Researcher: The target is a thioredoxin family protein from the TACK group of archaea, possibly just one domain of it, and the binder is a helical minibinder of 94 residues.

Target: MRGALEVVLFSKRGCHLCEPVEAEIRSTAIIGTGLTVVDIDEDSVLHDKYWLRIPVVRVEGEDVFEAKMMDQEGEWKNRLAHILGW

Starting binder: NRRRRLRRRLLNFLIKYAFLFTEDQIDFLKEIIEALVNGASKKEIIKMVKEFIKEVGDPFLIKKEGQIEDVINEAESPVEIFHIVFQMVLSLNQ

Structure prediction before any mutation:
């Protein structure tokens, strides 16, 4: 495996949509994946950008997944697995 | 057909998370779903959102009304519009 995959989850405390996404990342990611969970309430710039969009998943600096993809349970999990290298 | 599939899709999502909202908030979100299912324009949805923001009187949403309008106008589907409004209403409870 070449270099660790850098994954950022933009989230906030009490975000019920964010919880299953974090769990899926942690259960699906290969060893060496670096997951950082960012609380958008701690940064006004991040809050302004993401408050209507969380959960947002950033992989290697690019936002590739967000809340609007979650309305069909099986599809969003498959998409997230794909993004994470599967 | 398409309208019935859209209604079912959006209602199922709302039902899954209904426990996060007050009854009035659920009623508003249902109105948004019905409008979207019936082919309401972005302009009509934005009008409903602005009326909701005014009725609630929340200072944060009043301040963010312009951004919310811009994000709805950038949306590419009724499902995306619903999620934007869903997230806006949810922000009142956090």
């Amino acid at each position: 495996m070449r270099g660790a995959l850098e994954v950022v989850l933009f989230s906030k405390r009490g975000c019920h949509l964010c919880e299953p996404v974090e769990a899926e990342i942690r259960s699906t990611a290969i060893i060496g994946t670096g997951l950082t969970v960012v609380d958008i309430d701690e940064d006004s710039v991040l809050h302004d950008k993401y408050w209507l969009r969380i959960p947002v998943v950033r992989v290697e600096g690019e936002d590739v997944f967000e809340a609007k993809m979650m309305d069909q349970e099986g599809e969003w999990k498959n998409r997230l697995a794909h993004i994470l290298g599967w | 057909n398409r309208r019935r599939r859209l209604r079912r899709r959006l209602l199922n999502f709302l039902i899954k998370y209904a426990f996060l909202f007050t009854e009035d908030q659920i009623d508003f979100l249902k109105e948004i779903i019905e409008a979207l299912v019936n082919g309401a324009s972005k302009k009509e949805i934005i009008k409903m959102v602005k009326e909701f923001i005014k009725e609630v009187g929340d200072p944060f949403l009043i301040k963010k009304e312009g951004q919310i309008e811009d994000v709805i106008n950038e949306a590419e589907s009724p499902v995306e519009i619903f999620h934007i409004v869903f997230q806006m209403v949810l922000s009142l409870n956090q």

What is the site like?

Modeller: It includes a target loop bearing His16 and Leu17, another running from Trp51 to Ile54, and helical stretches carrying the charged Asp48, Lys68 and Asp71. The binder faces it with its first, fourth and fifth helices. All structures and outcomes here are computed by a structural model, so they are plausible but untested by experiment. Each variant is compared with the parent, the best design up to that point.

Researcher: What does Met88→Phe do in the binder's fifth helix?

Modeller: It is predicted to destabilize the complex strongly. Met88 only grazes the target's Trp51 and Leu52, and with phenylalanine the binder has no reliable placement. Perhaps a rigid ring cannot fit where a flexible chain does.

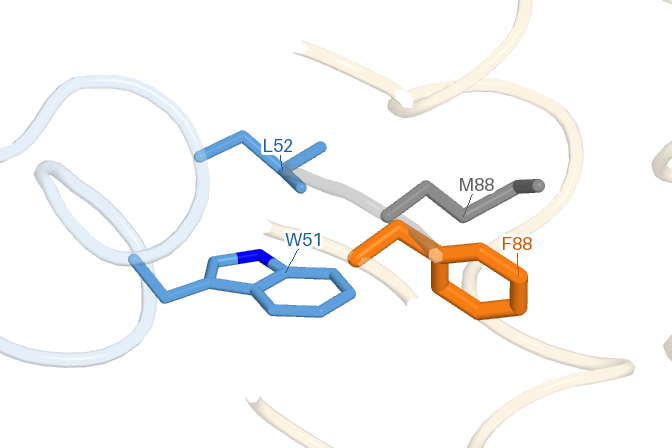
Met88→Phe near the target's Trp51 and Leu52, with the old side chain gray, the new one orange and target residues blue. Throughout, dashed lines are the polar contacts of just the one model drawn; the description keeps to bonds found in a majority of the models.

Researcher: And Gln67→Glu, in the fourth helix?

Modeller: This variant is predicted to destabilize the complex. Gln67 hydrogen-bonds to the target's Trp51 and to the backbone of Asp48. Glutamate keeps only the Trp51 bond, and a new contact between the binder's Arg9 and the target's Gln72 does not compensate. The likely reason is that glutamate lacks the amide's hydrogen-bond donor and brings negative charge near an aspartate.

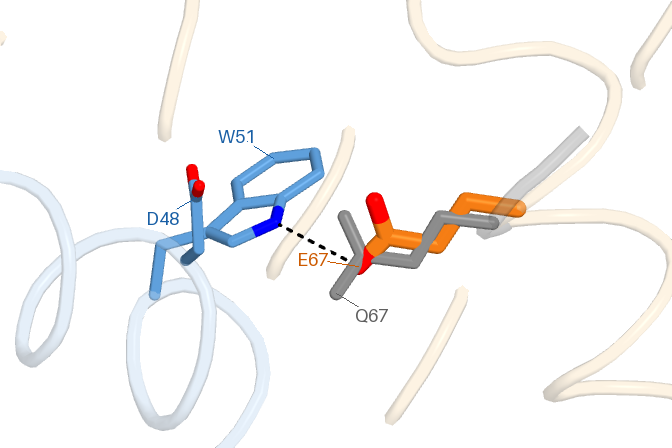
Gln67→Glu with the target's Asp48 and Trp51.

Researcher: How does Gln87→Asn fare in the fifth helix?

Modeller: The prediction is a less stable complex. Gln87 rests against the target's Leu52 and hydrogen-bonds to the backbone of Ile54. Asparagine keeps both and adds a bond to the Leu52 backbone, so the contacts do not explain the loss. The shorter side chain may reach that loop only with some strain.

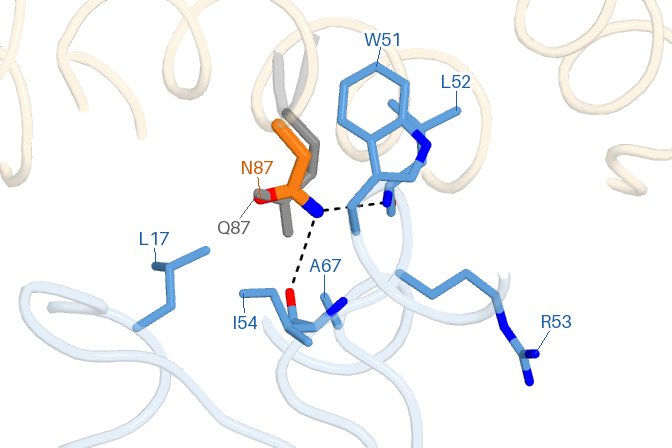
Gln87→Asn beside the target's Leu52, Arg53 and Ile54.

Researcher: What about Arg9→Tyr, in the first helix?

Modeller: It is expected to destabilize the complex. Arg9 lies along the target's Asp71 and forms a salt bridge with it, whereas the neutral tyrosine leans on Gln72 and the whole binder shifts. Its His83 gains contact with the target's Leu17, but its Tyr17 leaves Leu17, Phe19 leaves His16, and Glu80 loses its salt bridge to Lys68. The arginine may help hold the binder in position.

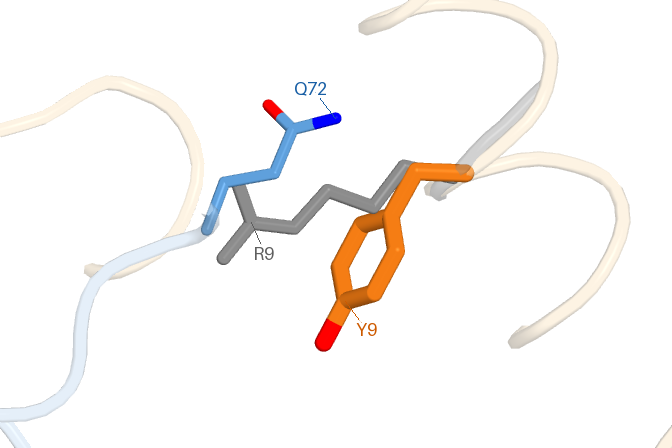
Arg9→Tyr near the target's Gln72, with the old binder laid onto the new pose.

Researcher: What happens with Gln87→Tyr?

Modeller: A large destabilization is predicted. Where glutamine meets the target's Leu52 and Ile54, tyrosine leaves no trustworthy arrangement to inspect. A bulky ring probably cannot take the amide's place against that backbone.

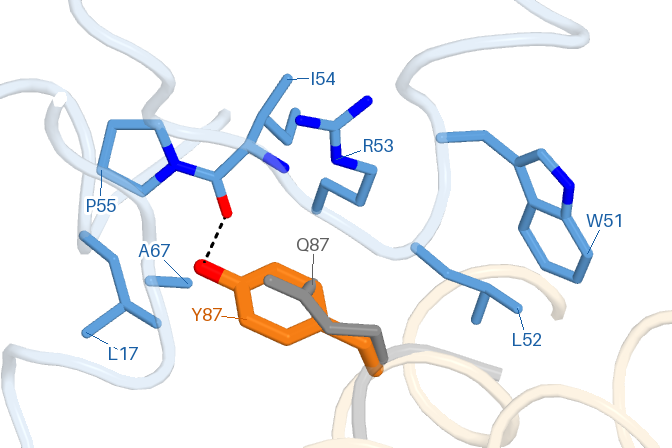
Gln87→Tyr with the target loop from Trp51 to Pro55.

Researcher: And Leu20→Val, in the first helix?

Modeller: Predicted stability is about the same, so the parent stays. Both side chains touch the target's His16, and a smaller hydrophobic group seems to serve equally well.

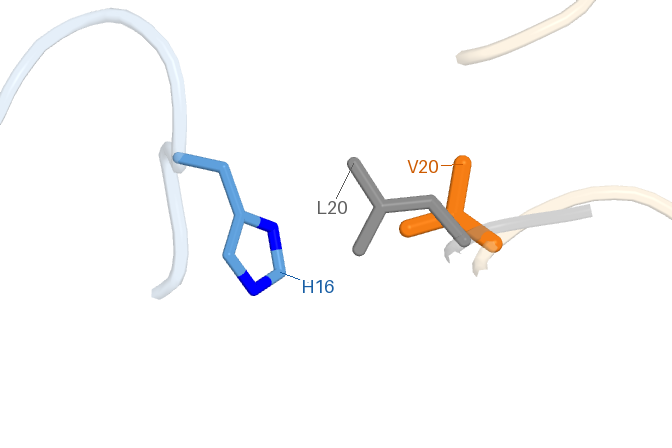
Leu20→Val beside the target's His16.

Researcher: What does Lys16→Phe do in the same helix?

Modeller: It leaves predicted stability essentially unchanged and is not kept. Lys16 forms a salt bridge with the target's Glu73, while phenylalanine lies against Gln72. The bridge from the binder's Arg9 to Asp71 also disappears. Either the new packing offsets these losses, or the charge pairs alone are worth little, as often happens near solvent.

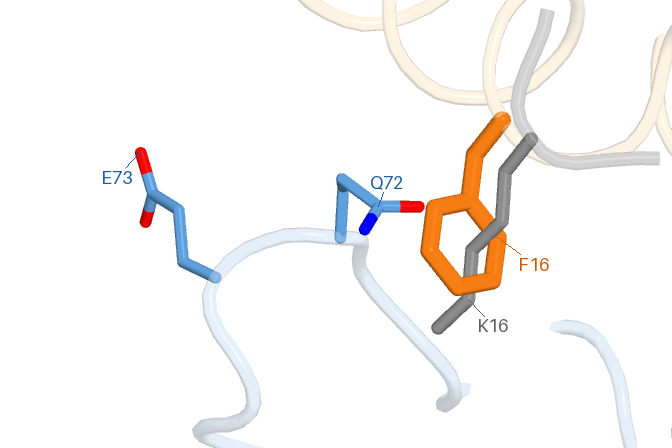
Lys16→Phe with the target's Gln72 and Glu73.

Researcher: How about Phe13→Val, also in the first helix?

Modeller: No appreciable change is predicted, and the parent stands. Phe13 sits against the target's Leu17 and Asp71, while valine merely brushes Met69. The contacts do not explain why losing the ring costs so little.

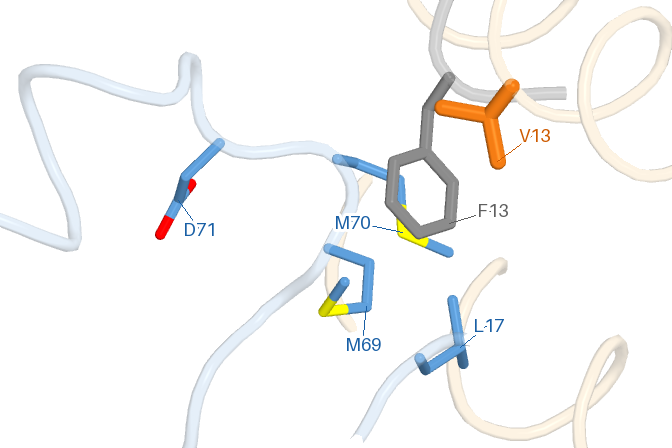
Phe13→Val among the target's Leu17, Met69, Met70 and Asp71.

Researcher: And Gln87→Thr?

Modeller: That mutation is predicted to destabilize the complex. Threonine still touches the target's Leu52 but loses the hydrogen bond to the Ile54 backbone. Since asparagine keeps that bond and also falls short, as does the larger tyrosine, the position appears to need glutamine's length and shape as well as its amide.

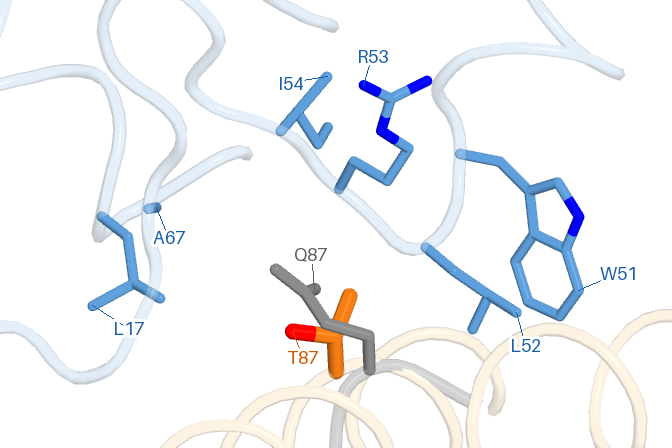
Gln87→Thr beside the target's Leu52, Arg53 and Ile54.

Researcher: What comes of Gln94→Met, at the binder's C-terminus?

Modeller: The predicted effect is neutral, so glutamine stays. It skims the target's Lys12 and Gly14, whereas methionine settles against Lys12 and Cys15. Extra contact from a chain end may count for little because such ends tend to be mobile.

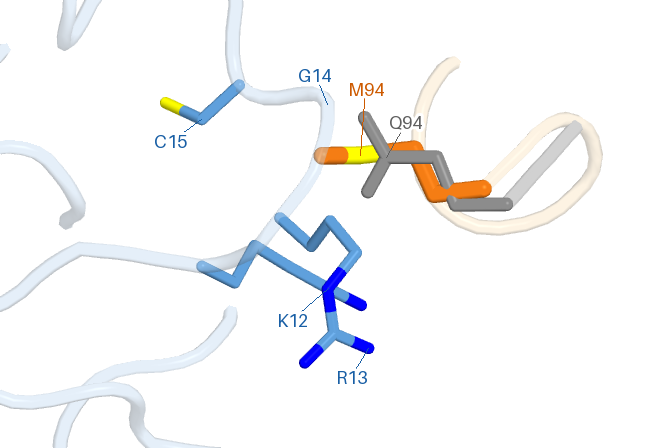
Gln94→Met near the target loop from Lys12 to Cys15.

Researcher: What about His83→Glu, in the fifth helix?

Modeller: Destabilization is predicted, although the variant's placement is uncertain. His83 lies against the target's Lys68, which might seem to invite an acid. But the target's Asp71 is also near and could repel glutamate. Without a dependable structure, that remains a guess.

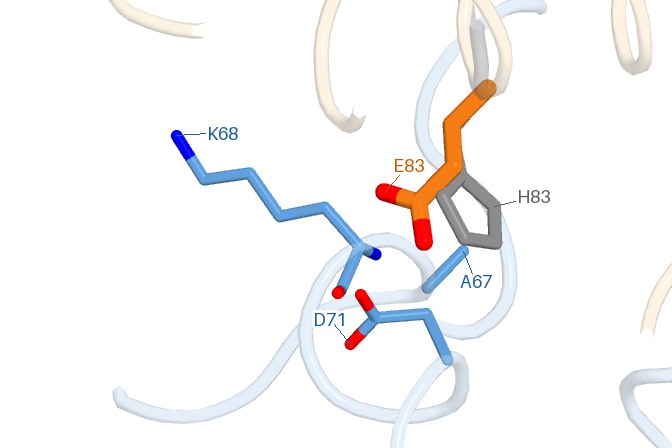
His83→Glu with the target's Ala67, Lys68 and Asp71.

Researcher: And Lys16→Ser?

Modeller: This is predicted to stabilize the complex, and the variant becomes the parent. The salt bridge to the target's Glu73 gives way to a hydrogen bond with Gln72. Phenylalanine also gives up that bridge at no net cost, so it looks dispensable. A small polar group may suit this edge better than a long, flexible lysine.

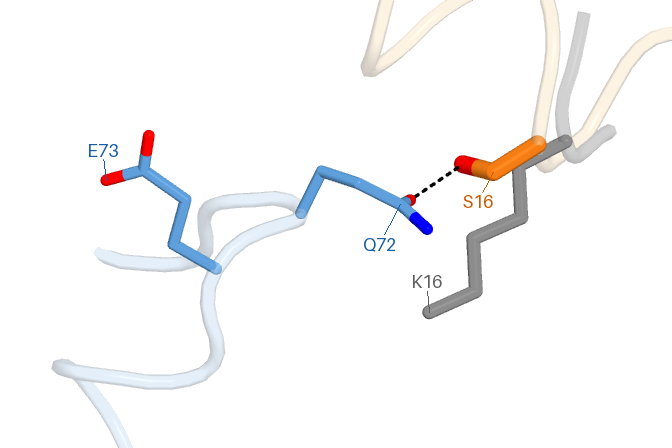
Lys16→Ser with the target's Gln72 and Glu73.

Researcher: How does Ile84→Phe do, in the fifth helix?

Modeller: The complex is predicted to be about as stable as before, so it is not adopted. Isoleucine has only glancing contact with the target's Leu52, and phenylalanine with Leu52 and Arg53. The binder's Arg9 gains some packing against Asp71. The ring seems to be accommodated without finding a surface to fill.

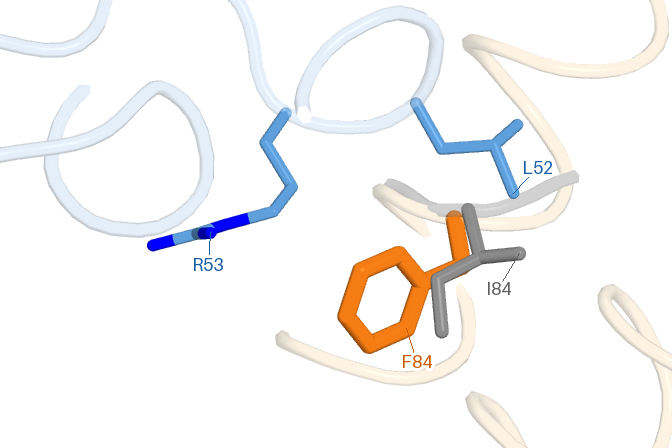
Ile84→Phe near the target's Leu52 and Arg53.

Researcher: What does Glu80→Asp do in that helix?

Modeller: The model predicts that it stabilizes the complex, so it joins Ser16 in the parent. Both acids lie against the target's Lys68 and form a salt bridge with it, so the contacts show no cause. Possibly the shorter aspartate gives up less freedom in making the same pair.

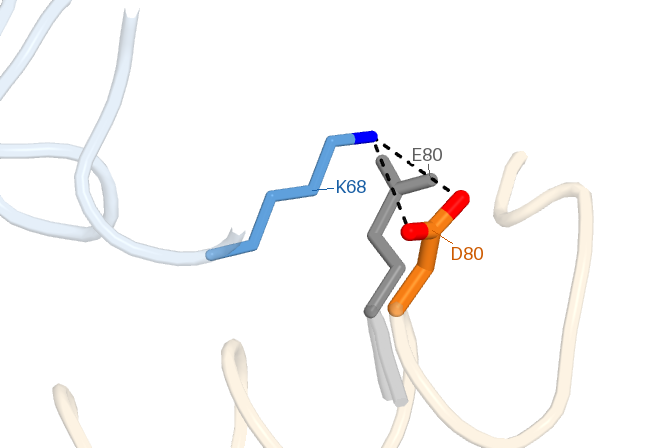
Glu80→Asp beside the target's Lys68.

Researcher: And its neighbor, Val79→Ser?

Modeller: A more stable complex is predicted, and this mutation is carried forward with Ser16 and Asp80. Valine and serine both make only faint contact with the target's Asp71, leaving the gain unexplained. A small hydroxyl may be more comfortable than a hydrophobic branch beside that charge.

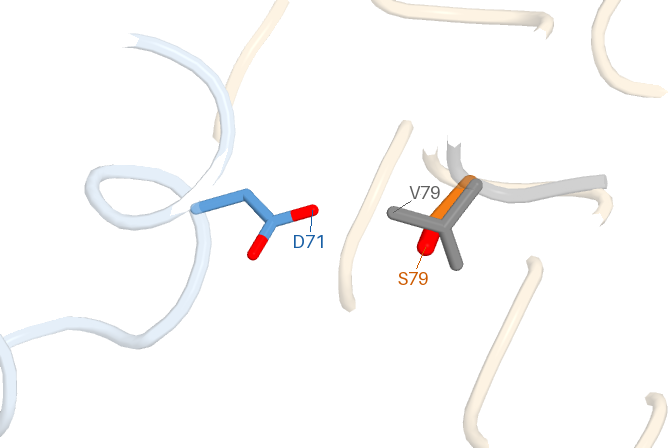
Val79→Ser near the target's Asp71.

Researcher: What happens with Arg9→Asn?

Modeller: It is predicted to destabilize the complex severely. Arginine's packing and salt bridge with the target's Asp71 vanish, and asparagine makes no lasting contact with the target. Together with tyrosine, this suggests a need for both reach and positive charge. The bridge alone is unlikely to be the whole story, since the Lys16→Phe variant loses it without a net penalty.

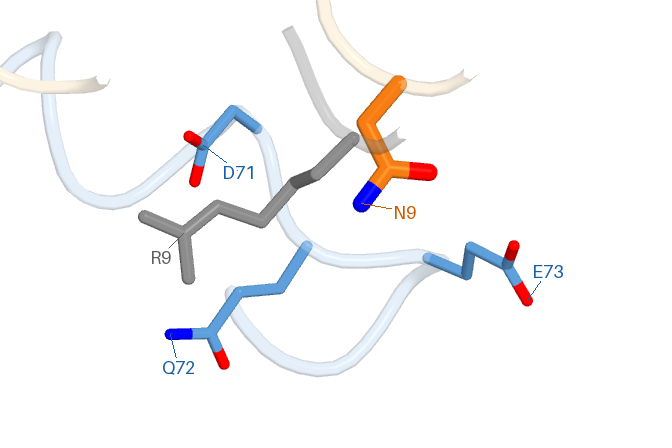
Arg9→Asn with the target's Asp71, Gln72 and Glu73.

Researcher: And Phe86→Trp, in the fifth helix?

Modeller: The variant is predicted to destabilize the complex and is set aside. Both rings rest on the target's Leu17, so no lost contact accounts for it. The larger indole may crowd its surroundings.

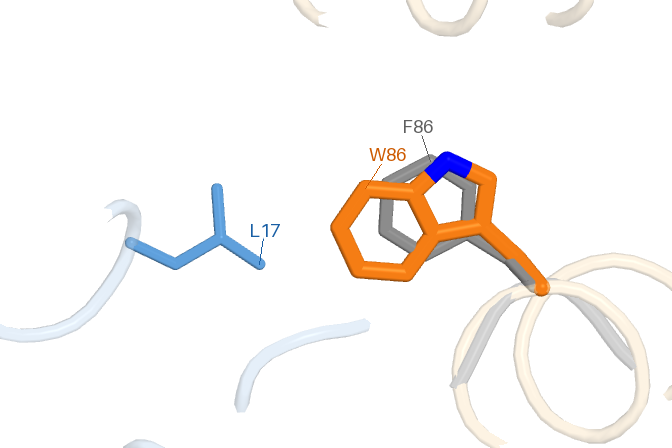
Phe86→Trp beside the target's Leu17.

Researcher: Which design comes out best overall?

Modeller: The one carrying Lys16→Ser, Val79→Ser and Glu80→Asp. Its complex is predicted to be far more stable than the starting one, with a confidently modelled interface. The binder's His83 now also hydrogen-bonds to the target's Asp71. The bond from Ser16 to Gln72 is not evident in this structure, so that gain may owe more to removing the lysine.

Final binder: NRRRRLRRRLLNFLISYAFLFTEDQIDFLKEIIEALVNGASKKEIIKMVKEFIKEVGDPFLIKKEGQIEDVINEAESPSDIFHIVFQMVLSLNQ

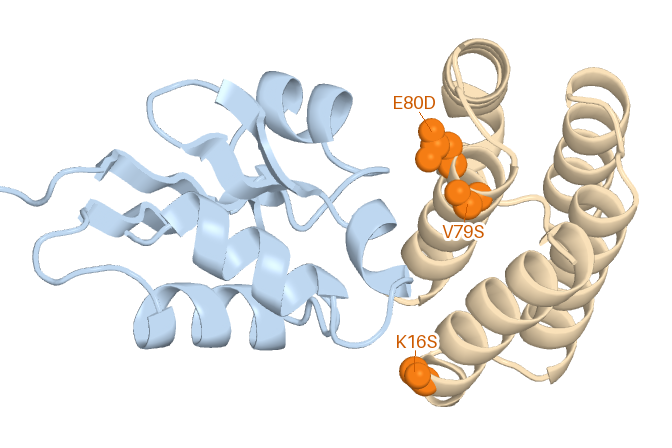
The whole final complex, with the target pale blue, the binder pale orange and the side chains that differ from the start as orange spheres.

Researcher: So what does this target want from a binder?

Modeller: The predictions favor nonpolar cover for its exposed rings and leucines, with closely fitted polar groups alongside. The binder's Phe60, Leu61, Lys64, Ile68 and Ser91 surround the target's Trp51, with Lys64 also pairing with Asp48, though none of these is varied here. Its Phe13, Tyr17 and Phe86 cover the target's Leu17, while Phe19 and Leu20 meet His16.

The clearest predicted preferences on the binder are arginine at 9 for the target's Asp71, glutamine at 67 for Trp51 and the Asp48 backbone, and glutamine at 87 for Leu52 and the Ile54 backbone. Facing the target's Lys68, aspartate is favored at 80 and histidine at 83. Small, polar serines are favored at 16 and 79, while 13, 20, 84 and 94 tolerate the replacements tried.

The predictions argue against glutamate at 67 or 83, larger rings at 86, 87 or 88, shorter side chains at 87, and neutral replacements for Arg9. They favor side chains of the right length and chemistry over simply adding bulk or contacts.